# A helical minibinder on the surface of psiB

The starting design is a 63-residue, three-helix minibinder lying against protein psiB from Sinorhizobium sp. BJ1. Everything that follows, structures and outcomes alike, is predicted by computation, with no assay behind it.

Target sequence: MKNVAYLLDPETTLFRTVEIADGIGLAPIFSLLGCRLVQMIRFDDSHILFLDEDGLRDGITAFTVFDSYPQPLGGKIVLIRGDGSDPLFSPSIKIEAAAVHFQCCRPVLDPVFVTADDVTPKGLILAGGLADLKVRIERRPPMLLDGRHDVYRNHGKGLNS

Starting design: MRRILENLLREFAESVPKKFFDEFDDPLDEIAASFEKLGKSFEEVLDELFEQFMKQLEEVARD

Backbone model:
Amino acid sequence: MKNVAYLLDPETTLFRTVEIADGIGLAPIFSLLGCRLVQMIRFDDSHILFLDEDGLRDGITAFTVFDSYPQPLGGKIVLIRGDGSDPLFSPSIKIEAAAVHFQCCRPVLDPVFVTADDVTPKGLILAGGLADLKVRIERRPPMLLDGRHDVYRNHGKGLNS
Amino acid sequence: MRRILENLLREFAESVPKKFFDEFDDPLDEIAASFEKLGKSFEEVLDELFEQFMKQLEEVARD
């Protein structure tokens, strides 16, 4: 009826409105996140983020940076209005306005291989040794999916909608 | 944060074609051996990657 939340999945970068299933207490949030234990982070005066307490466990390939929190956030994130307990309400902030506070990030290793400085008459000799590894973070703004219109929008910094 | 890098390094090592990594059964040992030839221990490599990763993370957080 009036119960929705915003769900961010850093692995797909999708940030979308989802209906909250009827349930007692926080059960709908656990169902959306697919986890047994959640942590809570204050988004603003009226809203809270729920996420897996162990979201940065083995096997993750992406994470979220929230501009008001000093640590990266692992796993899916649910944004909803409330104080972390019953009752919870649909957000009073528009999803586009919430999206600007998140960056979906993926760490990437870039190998550097040894190359030979000598060039033979046949061309470059490539030595097959690993010389270095570099790391970078690919960042993508959340992609908004409006269920009513299926409009793709990028609400990250520097992107057109 | 350091665990994310360890997982990423393992995935990289497993992704290298076996014709380039054919000396050891464990691909991570191939990585370690490559850096030992350059005078770097595996721990030094991880420390350098972690420093780079944290620097990159600070740049993301600035925005």

From helix 1, the binder's Leu8, Leu9 and Phe12 converge on the target's Leu109. Helix 2 leans on the target's Leu130 to Leu133, while helix 3 runs along its Val135 and Ile137 and reaches its Phe63 and Pro72. We compare each variant with the incumbent, the best design so far.

## The patch around the target's Phe63 and Pro107

We begin with R3K and F53L. The binder's Arg3 forms a salt bridge with the target's Asp58, and its Phe53 rests on the target's Phe63, Pro107, Val135 and Ile137. The variant's predicted grip neither tightens nor loosens. Lys3 finds no lasting partner and Leu53 no longer reaches Phe63, so both contacts seem dispensable here.

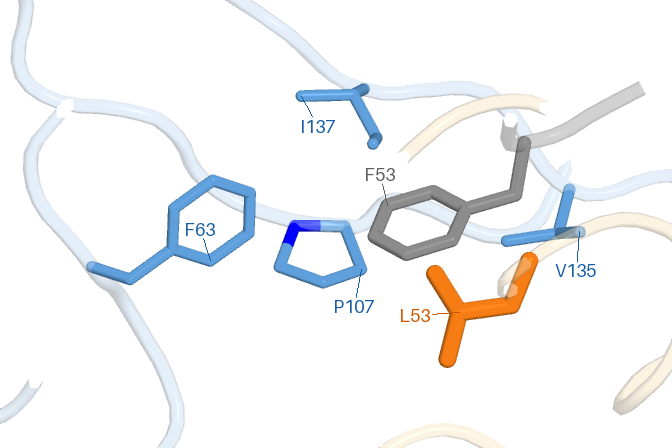
F53L beside the target's Phe63, Pro107, Val135 and Ile137, with the old side chain gray, the new one orange and target residues blue. In every panel, a dashed line is a polar contact in that particular model; only those that persist from model to model count as bonds in the text.

Next come L8I, E59Y and D63E. The binder's Leu8 covers the target's Pro107, Val108 and Leu109, its Glu59 grazes the target's Arg139, and its Asp63 pairs with that arginine. One would expect this variant to bind about as tightly as the incumbent. Ile8 trades Val108 for the target's Thr61, Tyr59 makes no stable contact, and Glu63 loses the salt bridge. Position 8 stays hydrophobic, which may be enough.

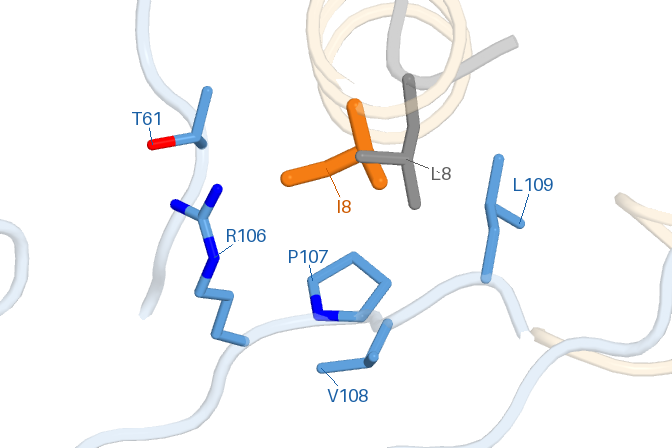
L8I with the target's Thr61, Pro107, Val108 and Leu109.

Now take Q52V and A61F. The binder's Gln52 hydrogen-bonds to the backbone of the target's Val135, and its Ala61 just brushes the target's Val65. Predicted affinity stays about the same. Val52 touches Val135 without that bond, while Phe61 spreads over the target's Val65 and Pro70 to Pro72. The gain and loss may cancel, or neither may matter much.

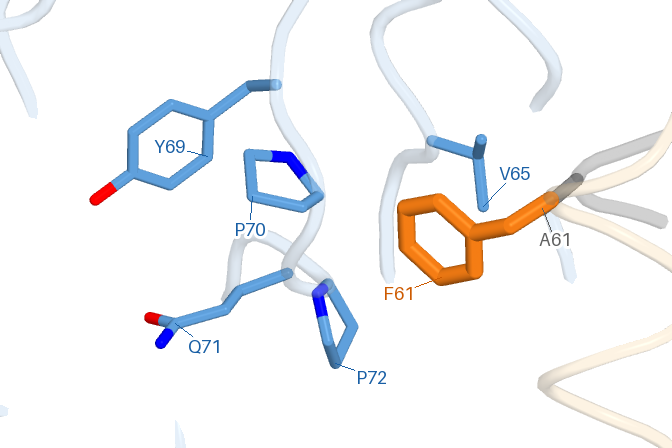
A61F with the target's Val65, Pro70, Gln71 and Pro72.

In N7I with L57I, the binder's Asn7 starts out skimming the target's Asp58 and Gly59, and its Leu57 sits against the target's Phe63, Pro72 and Ile137. The swaps have no clear effect on predicted binding. Ile7 leans on Asp58, and Ile57 keeps leucine's partners, as suits a side chain of equal size.

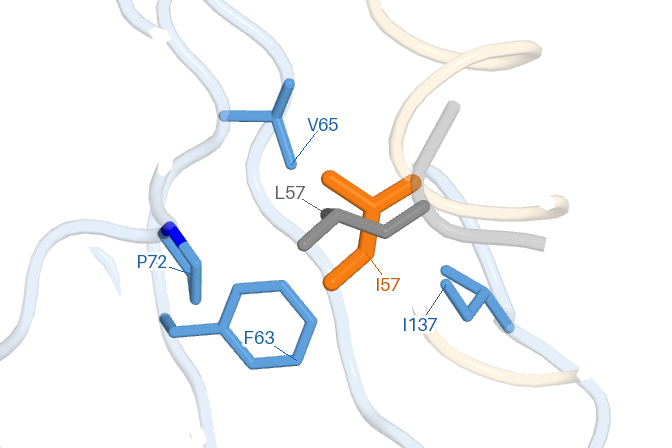
L57I among the target's Phe63, Val65, Pro72 and Ile137.

L8Y and F53R replace the two binder residues that share the target's Pro107. Their status is a predicted affinity far below the incumbent's. No reliable binding arrangement emerges, so we cannot read new contacts. Arginine is a plausible culprit, since burying a charge among nonpolar side chains is costly, but the swaps are not separated.

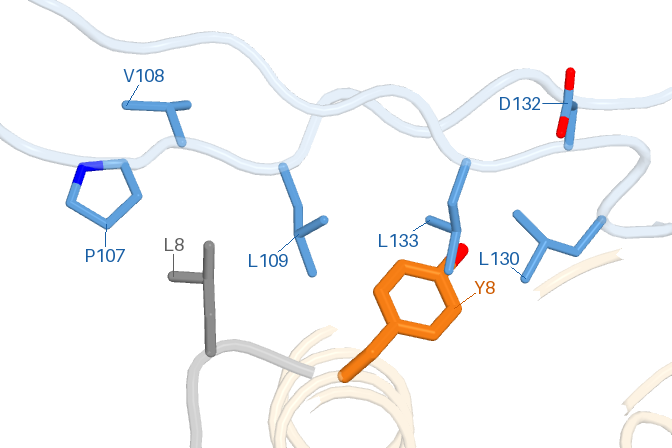
L8Y laid onto the earlier design's pose, near the target's Pro107, Val108 and Leu109.

## Around the target's Leu109 and Val135

Consider K19M, Q52K and Q56A. The binder's Lys19 has no regular partner, its Gln52 bonds to the target's Val135 backbone, and its Gln56 lies along the target's Arg136 and Ile137. The modelled grip is essentially unchanged. Lys52 gains a salt bridge to the target's Asp132 and a hydrogen bond to its Leu133 backbone, Ala56 keeps only Ile137, and Met19 stays clear. Nonpolar contacts lost elsewhere may offset the polar gains.

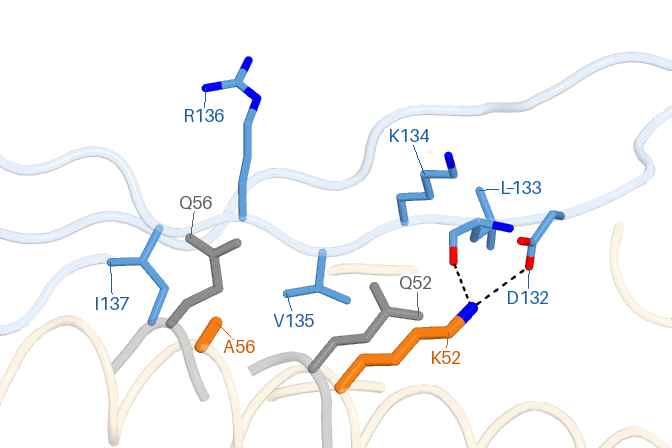
Q52K and Q56A along the target's Asp132 to Ile137.

We turn to L49F and A61S. The binder's Leu49 nestles among the target's Leu109, Leu133, Lys134 and Val135, while its Ala61 is marginal. We would expect weaker binding than the incumbent's. Phe49 retains only Leu133, and Ser61 remains at the fringe. A rigid ring probably fits this space poorly, although the serine could contribute.

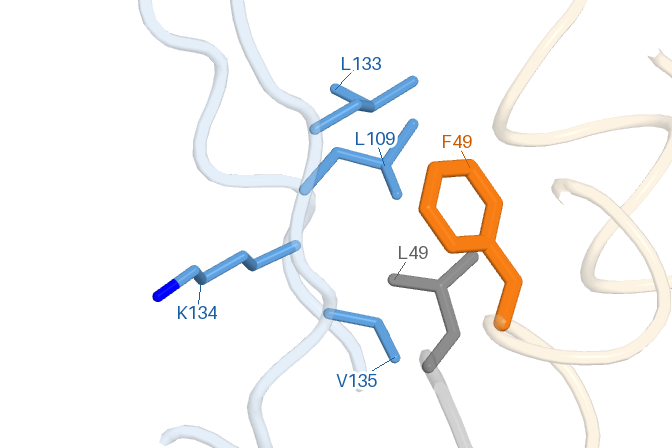
L49F with the target's Leu109, Leu133, Lys134 and Val135.

L5Y, L8F and V16L arrive together. The binder's Leu5 grazes the target's Val135, its Leu8 covers the target's Pro107 to Leu109, and its Val16 has no consistent contact. Predicted affinity goes down. Tyr5 meets the target's Ile60, Phe8 loses Val108, and Leu16 finds no partner. Enlarging these side chains at once might crowd the binder, but the contacts identify no clear cause.

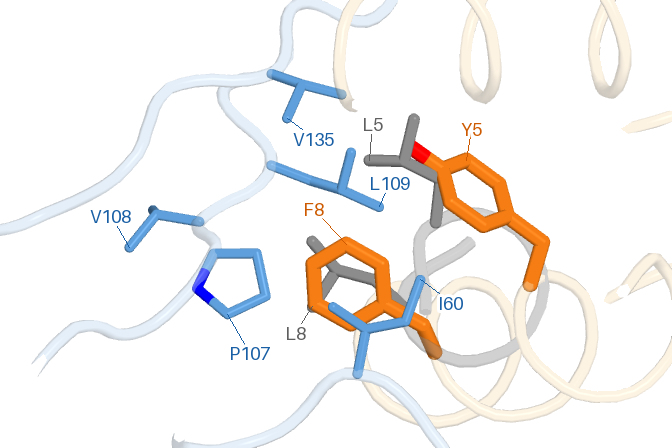
L8F and L5Y near the target's Ile60, Pro107, Leu109 and Val135.

## The target's Thr61 loop and its neighbours

Here are I4E, E48M and L57A. The binder's Ile4 touches the target's Ile60, its Glu48 sits near the like-charged Asp132 of the target, and its Leu57 meets the target's Phe63, Pro72 and Ile137. The swaps improve predicted binding, and this variant becomes the incumbent.

The binder shifts on the surface. Glu4 touches the target's Gly59 and hydrogen-bonds to its Thr61 backbone, Met48 removes the charge repulsion, and Ala57 keeps Phe63 and Pro72. The binder's Phe53 now also reaches the target's Leu56 and Thr61. The smaller alanine may let helix 3 settle differently, but no swap can claim the gain alone.

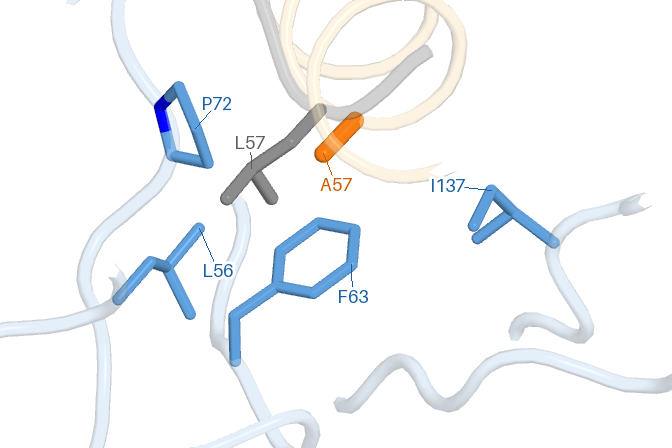
L57A with the target's Leu56, Phe63, Pro72 and Ile137, the earlier binder overlaid on the variant's pose.

On this background we try L8F and I31V. The binder's Leu8 now rests on the target's Pro107 and Leu109, and its Ile31 hardly reaches the target's Leu130. The predicted outcome is affinity retained. Phe8 adds the target's Thr61 and Val31 meets Leu130, while the binder's Gln52 loses its backbone hydrogen bonds. A ring seems acceptable at position 8 in this setting.

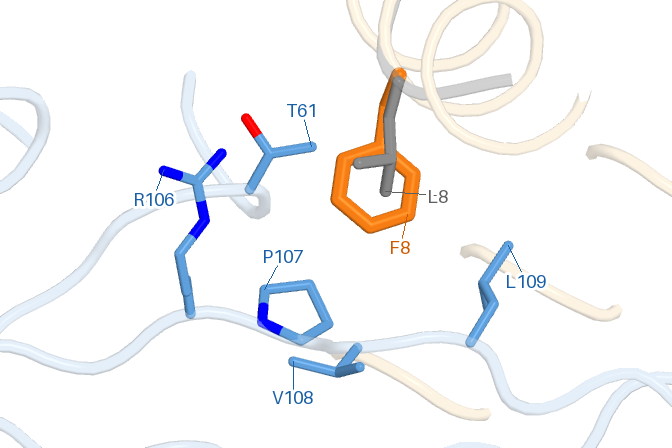
L8F with the target's Thr61, Pro107 and Leu109.

L8N and D63S alter that same leucine and the binder aspartate paired with the target's Arg139. The computed grip loosens. Asn8 leaves Pro107 and Leu109 to hydrogen-bond with the backbone of the target's Ile60, and Ser63 holds Arg139 by a hydrogen bond. Since D63E gave up the salt bridge without evident cost, lost hydrophobic cover is the likelier explanation.

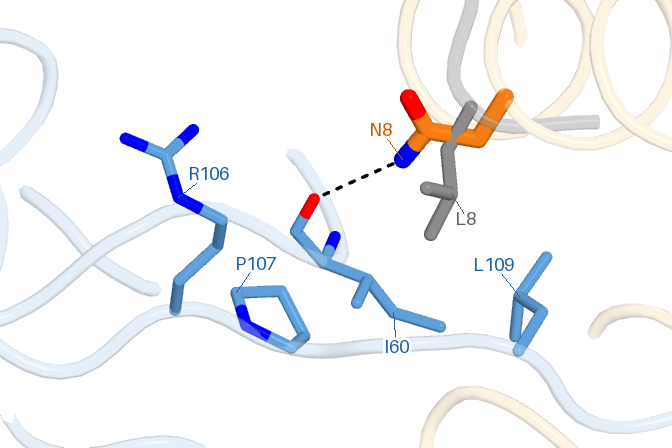
L8N with the target's Ile60, Arg106, Pro107 and Leu109.

K19M and F24Y change binder loop residues that have no persistent contact with psiB. One would expect binding about as tight as the incumbent's. Neither new side chain engages the target, which probably explains the indifference.

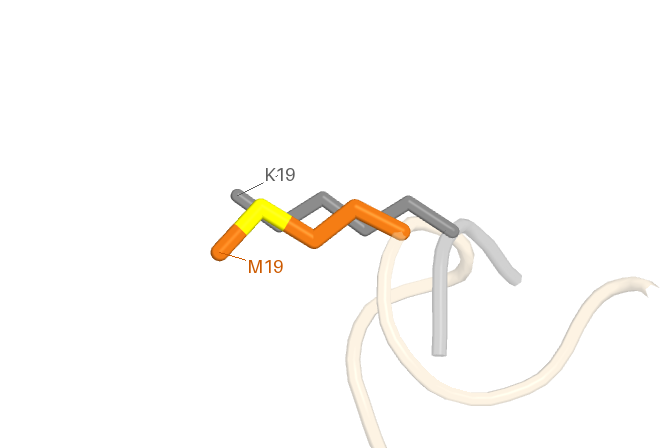
K19M, with no target residue near enough to draw.

Next are E4N, Q52E and E58A. The binder's Glu4 bonds to the target's Thr61 backbone, its Gln52 to the backbone of the target's Leu133 and Val135, and its Glu58 lies against the target's Pro72. Predicted affinity falls. Asn4 and Ala58 make only glancing contact, and Glu52 touches Val135 without hydrogen bonding. Asparagine may be too short, and glutamate lacks glutamine's hydrogen-bond donor, so several causes are possible.

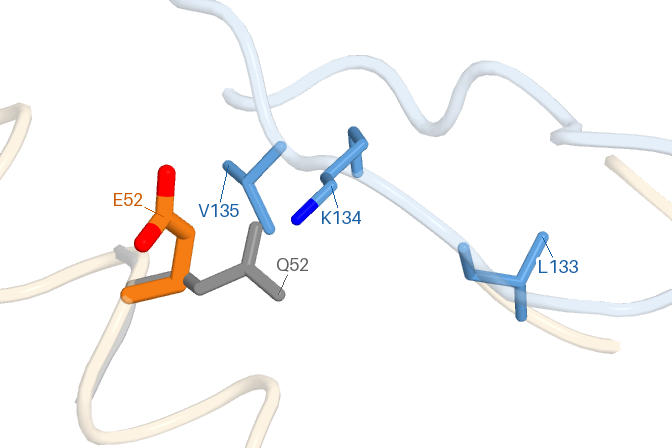
Q52E beside the target's Leu133, Lys134 and Val135.

L8Y returns with D63Q, again replacing the binder's contacts with the target's Pro107, Leu109 and Arg139. The pair leaves predicted binding about where it was. Tyr8 keeps leucine's partners, adds the target's Thr61, and hydrogen-bonds to the backbone of its Pro107 and Val108. Gln63 hydrogen-bonds to Arg139. Tyrosine's acceptance here points toward F53R as the earlier problem, though the background differs.

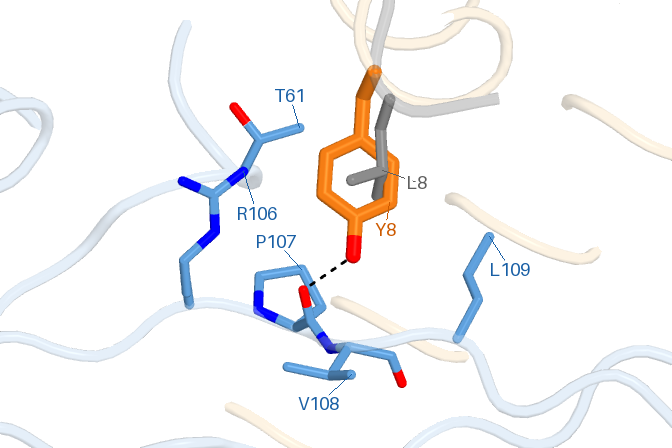
L8Y with the target's Thr61, Pro107, Val108 and Leu109.

Now we have E4Q and S34A. The binder's Glu4 engages the target's Gly59 and Thr61, and its Ser34 touches the target's Leu130. The variant's status is predicted affinity on a par with the incumbent's. Gln4 keeps the backbone bond and adds one to Thr61's side chain, while Ala34 still meets Leu130. Reach and hydrogen bonding seem to matter more than charge at position 4.

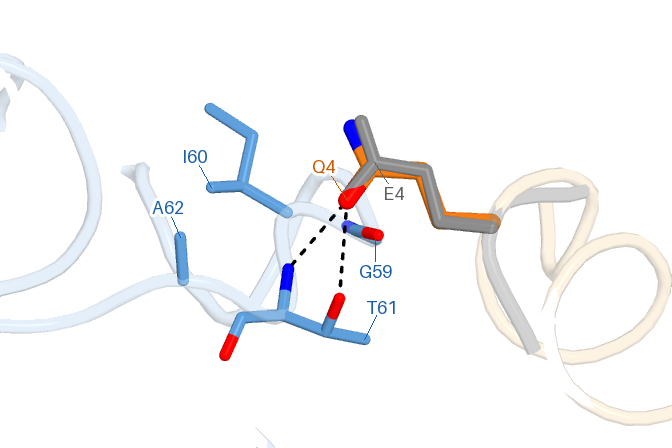
E4Q with the target's Gly59, Ile60 and Thr61.

E4I, Q52K and A57L restore two starting residues and introduce a lysine. The binder's Glu4 and Gln52 bond to target backbone, and its Ala57 touches the target's Phe63 and Pro72. The predicted grip loosens sharply. The binder shifts, Ile4 moves onto the target's Leu56, Phe63 and Pro107, Lys52 only skims the surface, and Leu57 regains the target's Ile137. The binder's Phe53 loses the target's Leu56 and Thr61. Q52K was tolerated before, so the combination may simply be incompatible with the incumbent's pose.

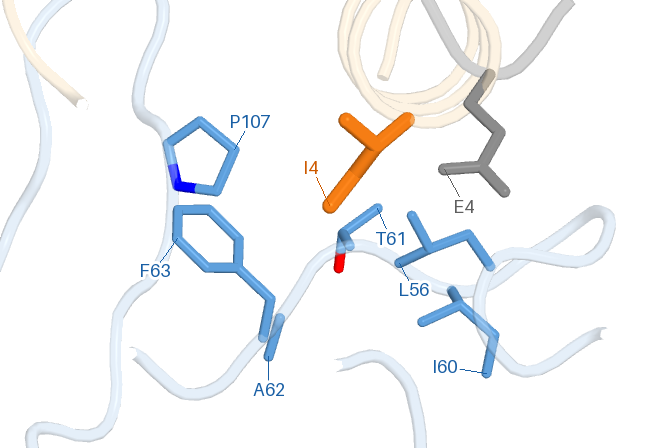
E4I near the target's Leu56, Thr61, Phe63 and Pro107, the earlier binder overlaid on the variant's pose.

## The target's Leu130 to Leu133 and the strand beside them

Take L8K, F35L and E58K. The binder's Leu8 covers the target's Pro107 and Leu109, its Phe35 spans the target's Leu130, Asp132 and Leu133, and its Glu58 touches the target's Pro72. We would expect much weaker binding. Lys8 keeps only Leu109, Leu35 scarcely reaches Leu133, and Lys58 stays on Pro72. A charge on nonpolar surface and a missing ring probably both cost something.

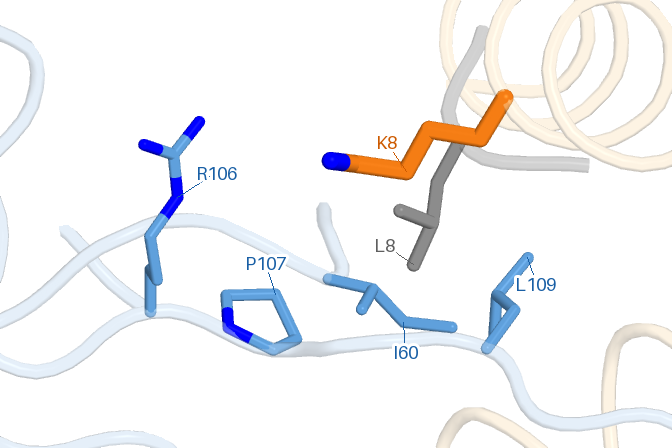
L8K with the target's Ile60, Arg106, Pro107 and Leu109.

Then come E4D, F12L and Q52M. The binder's Phe12 bridges the target's Leu109, Pro111 and Leu133, while its Glu4 and Gln52 supply backbone hydrogen bonds. Predicted affinity drops. Leu12 loses Leu133, and Asp4 and Met52 touch the target's Thr61 and Val135, respectively, without those bonds. Shorter reach at positions 4 and 12 is a plausible cause, though neither is isolated.

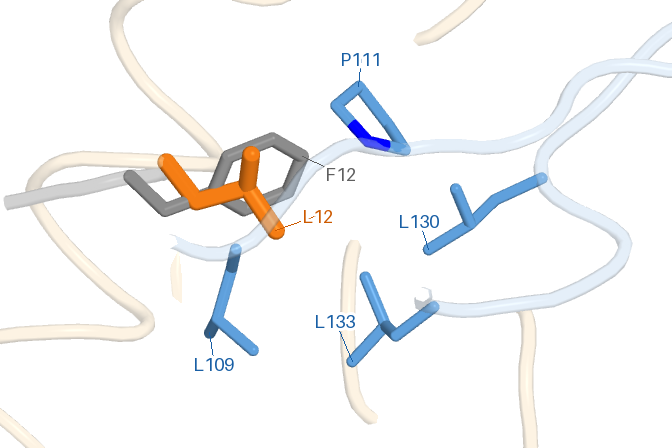
F12L among the target's Leu109, Pro111, Leu130 and Leu133.

In L38R with L49I, the binder's Leu38 starts against the target's Ala131 and its Leu49 against the target's Leu109. The swaps strengthen predicted binding, giving a new incumbent. Arg38 and Ile49 keep those same partners, and the binder's Phe35 adds Ala131. Helix 2 may sit a little more snugly, but the contacts do not really explain the gain.

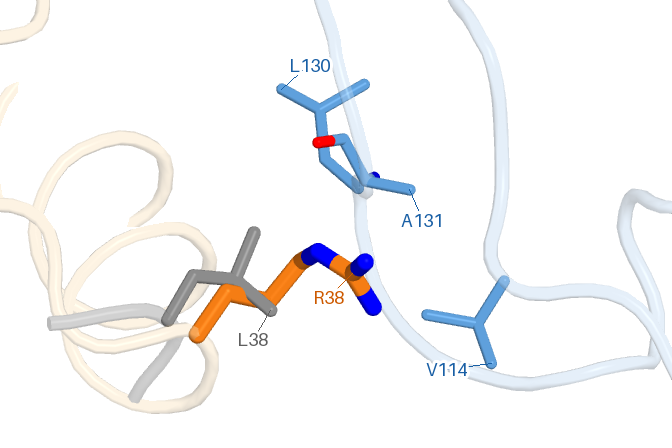
L38R with the target's Val114, Leu130 and Ala131.

## The whole interface

That variant is the best overall. It carries I4E, L38R, E48M, L49I and L57A, and is predicted to bind far better than the start, in a confidently modelled complex.

Final design: MRRELENLLREFAESVPKKFFDEFDDPLDEIAASFEKRGKSFEEVLDMIFEQFMKQAEEVARD

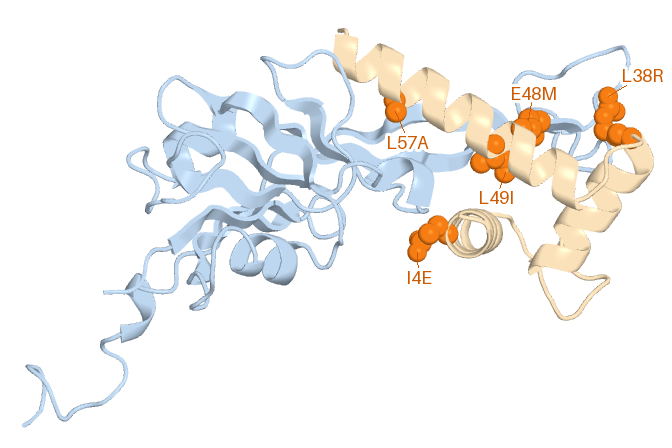
The final complex, with the target pale blue, the binder pale orange and side chains that differ from the start as orange spheres.

So what does psiB want? The predictions favor hydrophobic cover for its Pro107, Leu109 and Leu133. That means an aliphatic or aromatic residue at binder position 8, phenylalanines at 12 and 35, and isoleucine or leucine at 49. Binder position 53 needs a nonpolar side chain for the patch around the target's Phe63 and Ile137.

At the edges, they favor glutamate or glutamine at binder position 4, facing the target's Thr61 loop, together with a neutral residue at 48 and alanine at 57. Arginine at 38 is favored alongside isoleucine at 49. Glutamine at 52 suits the target's exposed backbone, though some variants lose those bonds without penalty, and the salt bridge to the target's Arg139 appears optional.

The predictions argue against asparagine or lysine at binder position 8, arginine at 53, a ring at 49, and shorter side chains at 4, 12 or 35. Each of these preferences is inferred from swaps made in combination.